The site on this target, a carrier domain-containing protein from Actinokineospora, posed a problem of mixed chemistry. Leucine and valine side chains lay exposed on short helices, bordered by acidic loops, with an arginine among them. A binder had to cover the greasy surface without stranding the charges beside it.

Target sequence: MSGVPGGARTIEAVTRFVLERFLPDVPADELDPDLDLVAAGVLDSLGVLRLLTWLQDTYDVPAHEVDLVELRSVRAVARLAETPVRAG

Starting nanobody: EVQLLESGGGLVQPGGSLRLSCAASGRTSGILIMAWFRQAPGKERELVSEIKWGGSTRYADSVKGRFTISRDNSKNTLYLQMNSLKPEDTAVYYCNALQWRNGLLGLYWGQGTLVTVSS

This is the structural model for those sequences.
Amino acid sequence: MSGVPGGARTIEAVTRFVLERFLPDVPADELDPDLDLVAAGVLDSLGVLRLLTWLQDTYDVPAHEVDLVELRSVRAVARLAETPVRAG
Amino acid sequence: EVQLLESGGGLVQPGGSLRLSCAASGRTSGILIMAWFRQAPGKERELVSEIKWGGSTRYADSVKGRFTISRDNSKNTLYLQMNSLKPEDTAVYYCNALQWRNGLLGLYWGQGTLVTVSS
Repeated sequence: MSGVPGGARTIEAVTRFVLERFLPDVPADELDPDLDLVAAGVLDSLGVLRLLTWLQDTYDVPAHEVDLVELRSVRAVARLAETPVRAG
Repeated sequence: EVQLLESGGGLVQPGGSLRLSCAASGRTSGILIMAWFRQAPGKERELVSEIKWGGSTRYADSVKGRFTISRDNSKNTLYLQMNSLKPEDTAVYYCNALQWRNGLLGLYWGQGTLVTVSS
């Protein structure tokens, strides 16, 4: 049984990924889901590469036509993670 | 779309050398970073080395001094020179590329090439 991801559950998973890989010393309740990860210096090109890899592996996100705005915050990433897979 | 094709893997004895190639084709403008990853049996995929468009490189500690990443922009080809190979380097090696073009990001992977280091 899968629950349809609610925004909160997906935001939690994305938050954990970001904290574990990029901000290991930051408590989860201190990462604003609307923080601009690129402007804050959290997410660079290798970080984007790793994030898209994780999204592809975990949520089957199509990783080849992604607007950067979809990756600039935890909330945006969570929204992308909940997007249905497009037929090719 | 970007297609990546790895080659150059094989069976080699400890202390030997291999050179991996990754040829990029298709719409290759806007590639920001290319990288080599590897996945050993029973382990998660790990970053081996990366090269950014501007030429800066980074290496995993386990391969520093033994592996050299380079790029031939005229051929859109990424290389990994692997020297002083050890059994723990045994893995499937994957090339990937992150592209930003026309406001869109794309992450592309090759199919992998197997490197086996065994006496």

All structures and binding effects described here came from calculation rather than experiment. Residues are numbered sequentially along each chain, not by an antibody scheme, and every substitution was in the binder.

At the start, the binder's I33, F37, E50 and R58 gathered around the target's L46 and L49. Its CDR3 laid leucines against the target's V48, L52 and L68 and made backbone hydrogen bonds to the loop running from A63 to V66. This design was the first running best.

Trial 1 changed K to A at position 52 in CDR2, where the lysine only grazed the target's S45. Computed binding went up, and the variant became the running best. The alanine made no lasting contact. The lysine had apparently contributed little in this setting, though the contacts did not explain the gain.

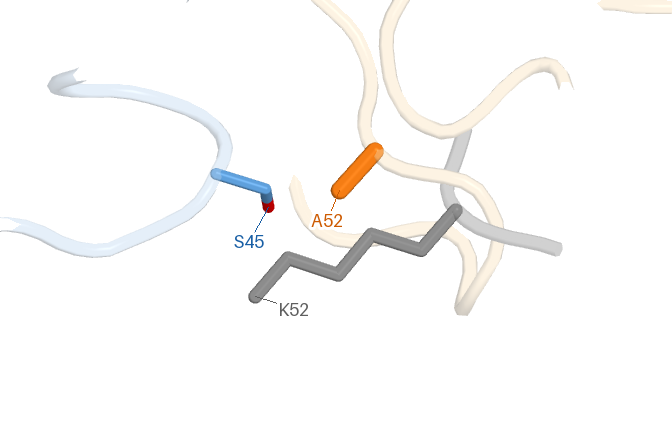
K to A at position 52 beside the target's S45, with the old side chain gray, the new one orange and target residues blue. These views use one predicted model apiece and draw its polar contacts as dashes; the text follows the consensus of the predictions, so the two can differ.

Trial 2 combined I to T at position 33 in CDR1 with L to S at position 104 in CDR3. The isoleucine had rested on the target's S45, L46 and L49, and the leucine on its E65 and D67. The predicted effect was neutral, and neither substitution was kept. The threonine retained the packing and added hydrogen bonds to the target's S45, while the serine merely brushed V66. Elsewhere, the binder's E50 and A52 gained packing on the target's R50 and L46 respectively, and its L105 lost V48. Gains and losses may have cancelled.

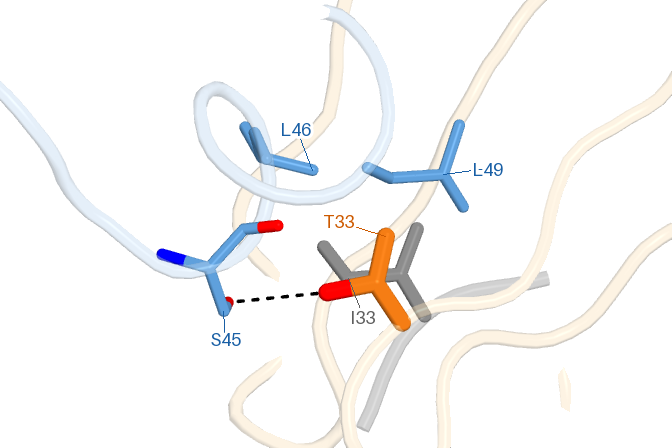
I to T at position 33, with the target's S45, L46 and L49.

In trial 3, the substitution was G to D at position 106, a CDR3 glycine in light contact with the target's A63, H64 and E65. Computed binding fell sharply, and the variant was dropped. No reliable complex was predicted, so there were no new contacts to explain why this design failed to accommodate the aspartate.

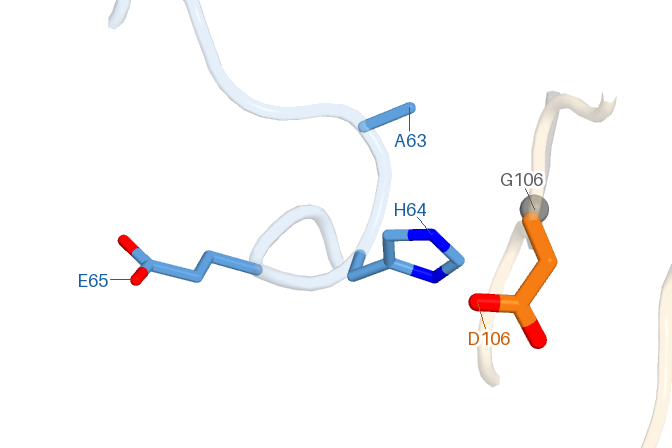
G to D at position 106, with the target's A63, H64 and E65.

Trial 4 changed E to K at position 50 in CDR2. In the running best, this glutamate lay against the target's L46 and formed a salt bridge with its R50. The predicted effect was strongly negative, and the glutamate stayed. The variant had no dependable binding pose, plausibly because an attraction to the arginine had become a repulsion.

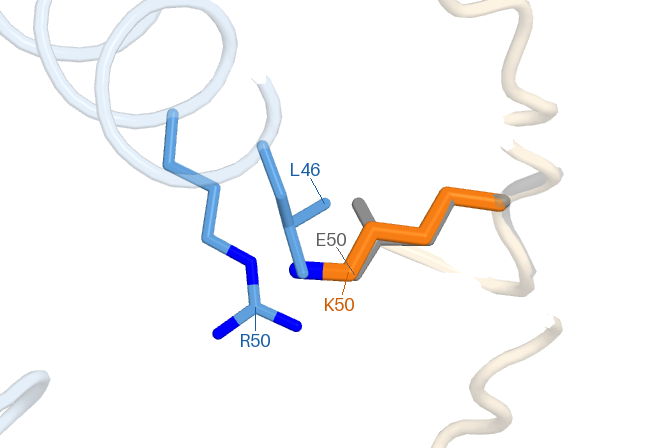
E to K at position 50, overlaid on the earlier design's pose, with the target's L46 and R50.

Trial 5 tested R to N at position 58, also in CDR2, where the arginine packed on the target's L46 and held its positive charge close to R50. Computed binding hardly moved, so the running best stood. The asparagine only skimmed both residues. Relief from the like charge may have been offset by the lost packing.

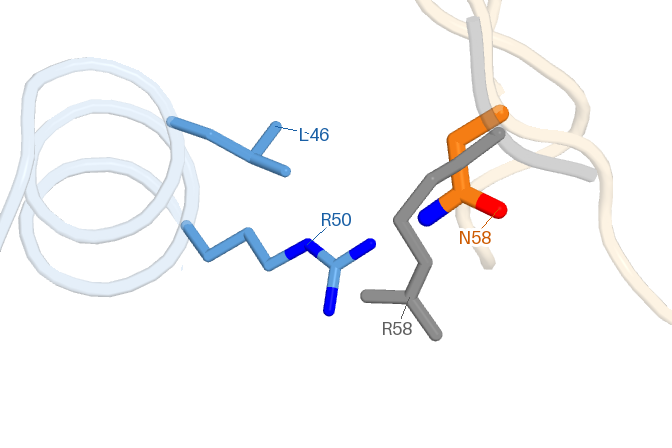
R to N at position 58, with the target's L46 and R50.

Trial 6 brought together R to M at position 58, L to G at position 105 and Y to F at position 108. The arginine sat by the target's L46 and R50, and the tyrosine against its H64. The leucine contacted the target's V48, V66 and L68, with backbone hydrogen bonds to E65 and V66. Computed binding dropped steeply, and all three were discarded. No convincing pose emerged. Stripping the side chain from position 105 was a likely cause, since glycine leaves a gap and loosens the backbone, but that substitution was not isolated.

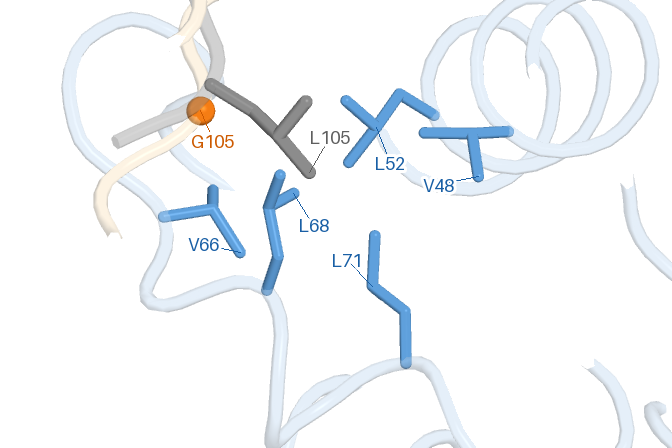
L to G at position 105, with the target's V48, L52, V66, L68 and L71.

Trial 7 paired E to I at position 50 with L to S at position 98 in CDR3. The glutamate had touched the target's L46 and paired with its R50, and the leucine had covered V48 and L49. The pair had a large negative predicted effect and was not carried forward. The binder could not be placed with confidence. A small polar serine would cover those hydrophobic residues poorly, although the substitution at position 50 could also have contributed.

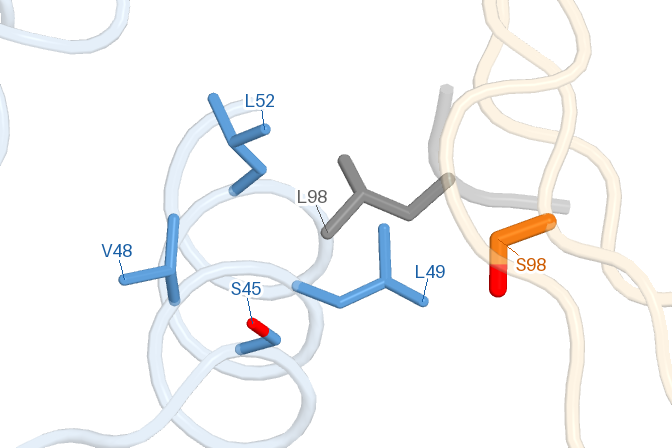
L to S at position 98, with the target's S45, V48, L49 and L52.

Trial 8 returned to the arginine beside the target's L46 and R50, with R to H at position 58. Computed binding was essentially level, and the running best was unchanged. The histidine made only glancing contact with R50. Together with the asparagine result, this suggested that the arginine offered little net benefit.

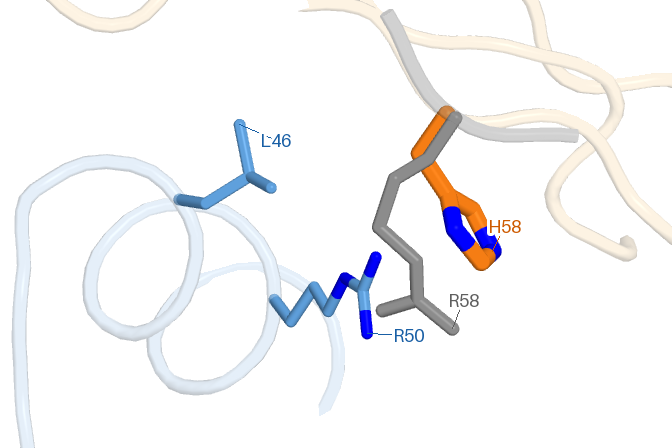
R to H at position 58, with the target's L46 and R50.

Trial 9 changed I to E at position 33, the residue lying across the target's S45, L46 and L49. The predicted effect was negligible, and the isoleucine was retained. The glutamate kept that packing and hydrogen-bonded to S45, while the binder's W100 lost contact with the target's L68. As with threonine, a polar group seemed acceptable here, perhaps because the serine offered it a partner.

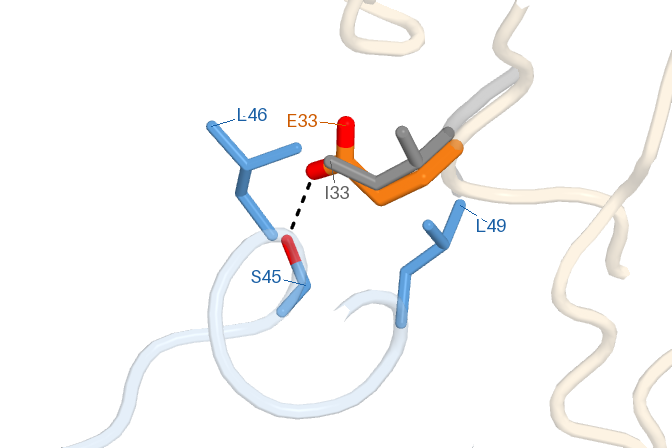
I to E at position 33, with the target's S45, L46 and L49.

Trial 10 altered a stretch of CDR3: L to M at position 105, G to S at position 106 and L to Q at position 107. The first leucine packed on the target's V48, V66 and L68, the glycine lay lightly along A63 to E65, and the second leucine packed on L52, T53 and A63. Both leucines also hydrogen-bonded to the target's loop through their backbones. Computed binding went far down, and the set was rejected. With no trustworthy pose, the loss could not be assigned, though a polar glutamine may have been a poor cover for the target's L52.

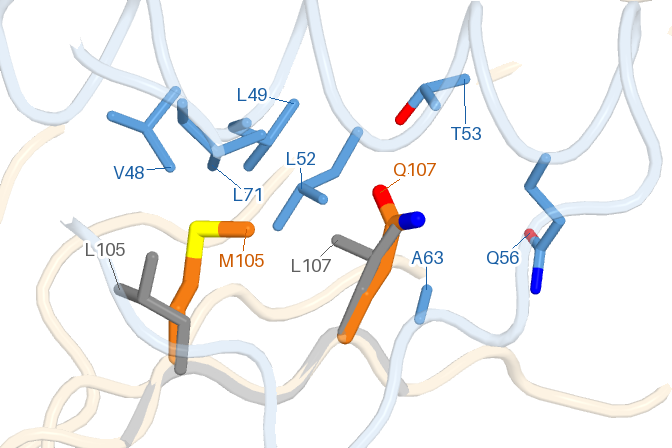
L to M at position 105 and L to Q at position 107, overlaid on the earlier design's pose, with the target's V48, L49, L52, T53, Q56, A63 and L71.

Trial 11 joined E to Y at position 50 with L to F at position 105. The glutamate had met the target's L46 and R50, and the leucine its V48, V66 and L68. The predicted effect was positive, and both substitutions entered the running best. The tyrosine packed on L46 without the salt bridge, which was therefore dispensable in this combination. The phenylalanine held V48 and L68, reached L71 and kept the backbone hydrogen bond to V66. The rings probably covered more hydrophobic surface, but neither could be credited alone.

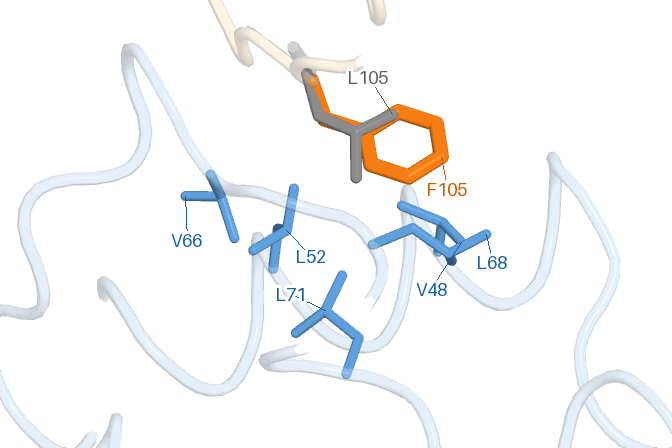
L to F at position 105, with the target's V48, L52, V66, L68 and L71.

Trial 12 made the substitution L to F at position 107, where the leucine lay on the target's L52 and T53 and shared a backbone hydrogen bond with A63. Computed binding went down, so the leucine remained. The phenylalanine added contacts with the target's L49 and Q56, but the backbone bond moved from A63 to H64. The larger ring may have pushed the chain out of its preferred alignment, at a cost the extra packing did not repay.

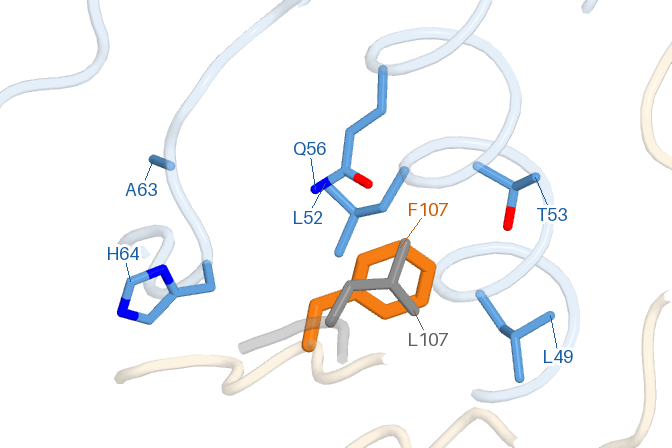
L to F at position 107, with the target's L49, L52, T53, Q56, A63 and H64.

Trial 13 comprised I to L at position 33, L to K at position 98 and L to Q at position 104. The old residues had touched, in turn, the target's S45, L46 and L49; its S45, V48 and L49; and its E65 and D67. The predicted effect was heavily negative, and nothing was kept. No credible complex formed in the model. Burying a lysine charge against V48 and L49 seemed the likeliest problem, since positions 33 and 104 had tolerated other substitutions.

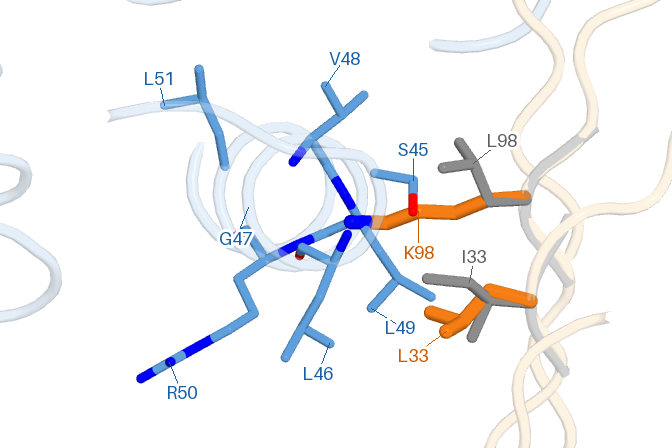
L to K at position 98 and I to L at position 33, overlaid on the earlier design's pose, with the target's residues S45 through L51.

Trial 14 changed N to S at position 96, at the base of CDR3, where the asparagine faintly touched the target's L49 and T53. Computed binding rose, and the serine joined the running best. It made only a marginal contact with L49. A smaller side chain might have let its neighbors settle, but the contacts gave no clear reason.

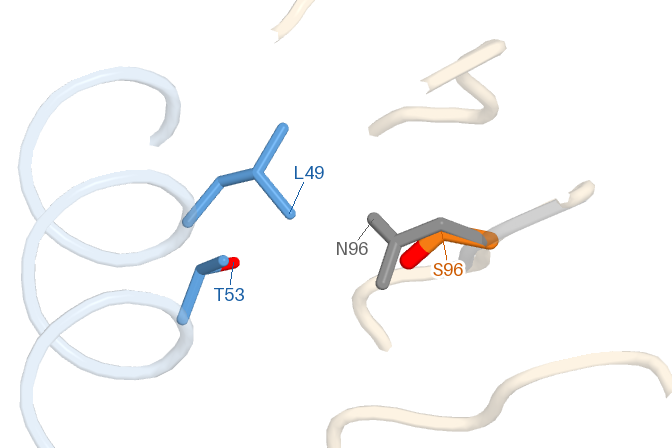
N to S at position 96, with the target's L49 and T53.

Trial 15 grouped L to T at position 32 in CDR1, L to I at position 98 and L to I at position 104. These leucines had packed, respectively, on the target's S45; its S45, V48 and L49; and its E65 and D67. Computed binding declined severely, and the leucines all stayed. The pose was too uncertain to read. Each new side chain branched close to the backbone, which may have spoiled the fit even where hydrophobic character was preserved.

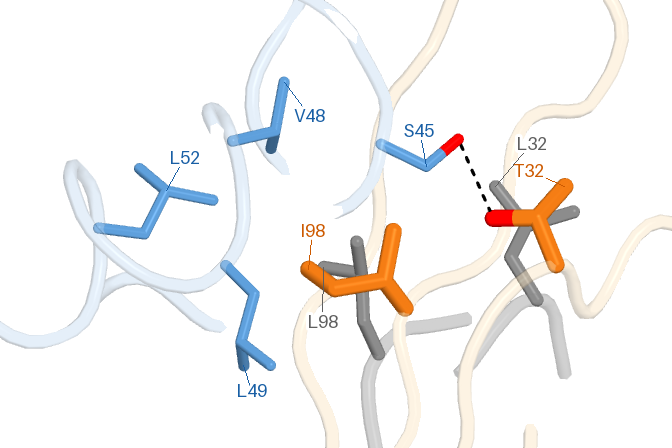
L to I at position 98 and L to T at position 32, with the target's S45, V48, L49 and L52.

Trial 16 combined A to K at position 52, R to G at position 58 and G to D at position 106. The alanine had no stable contact, the arginine now just grazed the target's L46, and the glycine lay loosely along its A63, H64 and E65. The predicted effect was positive, and this variant became the running best. The restored lysine formed a salt bridge with the target's D44, and the new glycine made no steady contact. The aspartate packed on H64 and hydrogen-bonded to the backbone of E65. The binder's L47 also gained packing on the target's R50, while its Y108 left H64.

Alone, that aspartate had been very damaging in trial 3, and removing the lysine had helped in trial 1. Their value evidently depended on the surrounding residues, which now differed at positions 50, 58, 96 and 105, and no single substitution could claim this gain.

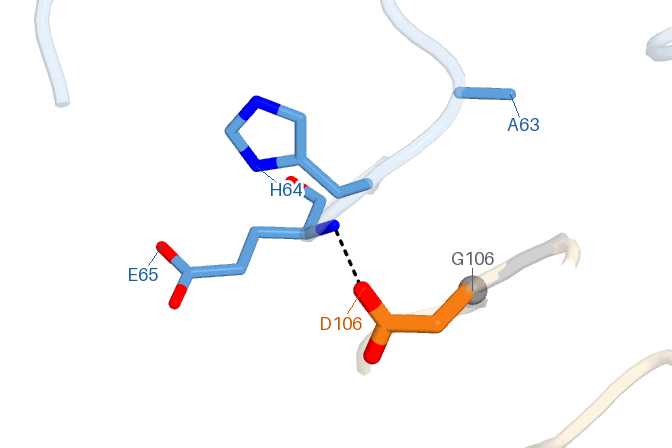
G to D at position 106, with the target's A63, H64 and E65.

That design was the best overall, with a confidently modelled interface and computed binding far above the start. It carried Y50, G58, S96, F105 and D106, with the original lysine back at position 52.

Final sequence: EVQLLESGGGLVQPGGSLRLSCAASGRTSGILIMAWFRQAPGKERELVSYIKWGGSTGYADSVKGRFTISRDNSKNTLYLQMNSLKPEDTAVYYCSALQWRNGLFDLYWGQGTLVTVSS

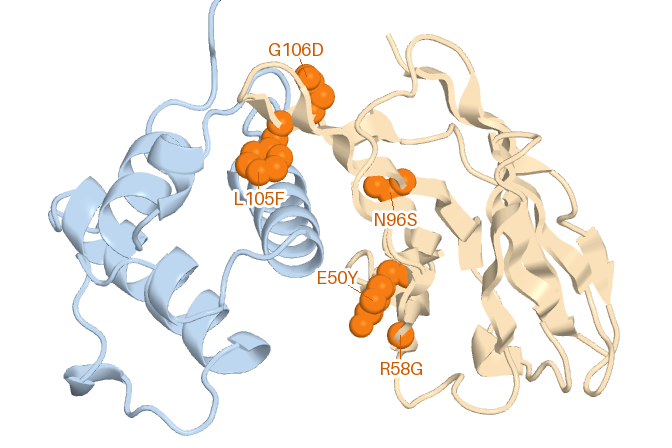
The final complex, with the target pale blue, the binder pale orange and side chains that differ from the start as orange spheres.

The predictions favored hydrophobic cover for this target's helices, with CDR3 backbone bonded along its loop from A63 to V66. The binder's L98 covered the target's V48 and L49, F105 reached V48, L68 and L71, and L107 lay on L52 and T53. Around them, the binder's I33, F37 and Y50 enclosed the target's L46 and L49. Position 105 accepted an aromatic ring, whereas position 107 preferred leucine. Every variant that replaced L98 fared badly, though always alongside other substitutions.

At the rim, the favored design placed polar groups beside partners: the binder's K52 and framework R45 paired with the target's D44 and D57, its W109 bonded to Q56, and its D106 bonded to the backbone of E65. Serine was preferred to asparagine at position 96, and positions 33 and 58 had some latitude. The predictions argued against lysine at position 50 near the target's R50, against extra bulk at 107 and, less directly, against small or polar replacements at 98, 105 and 107. They supported aspartate at 106 only in the company of the other final residues.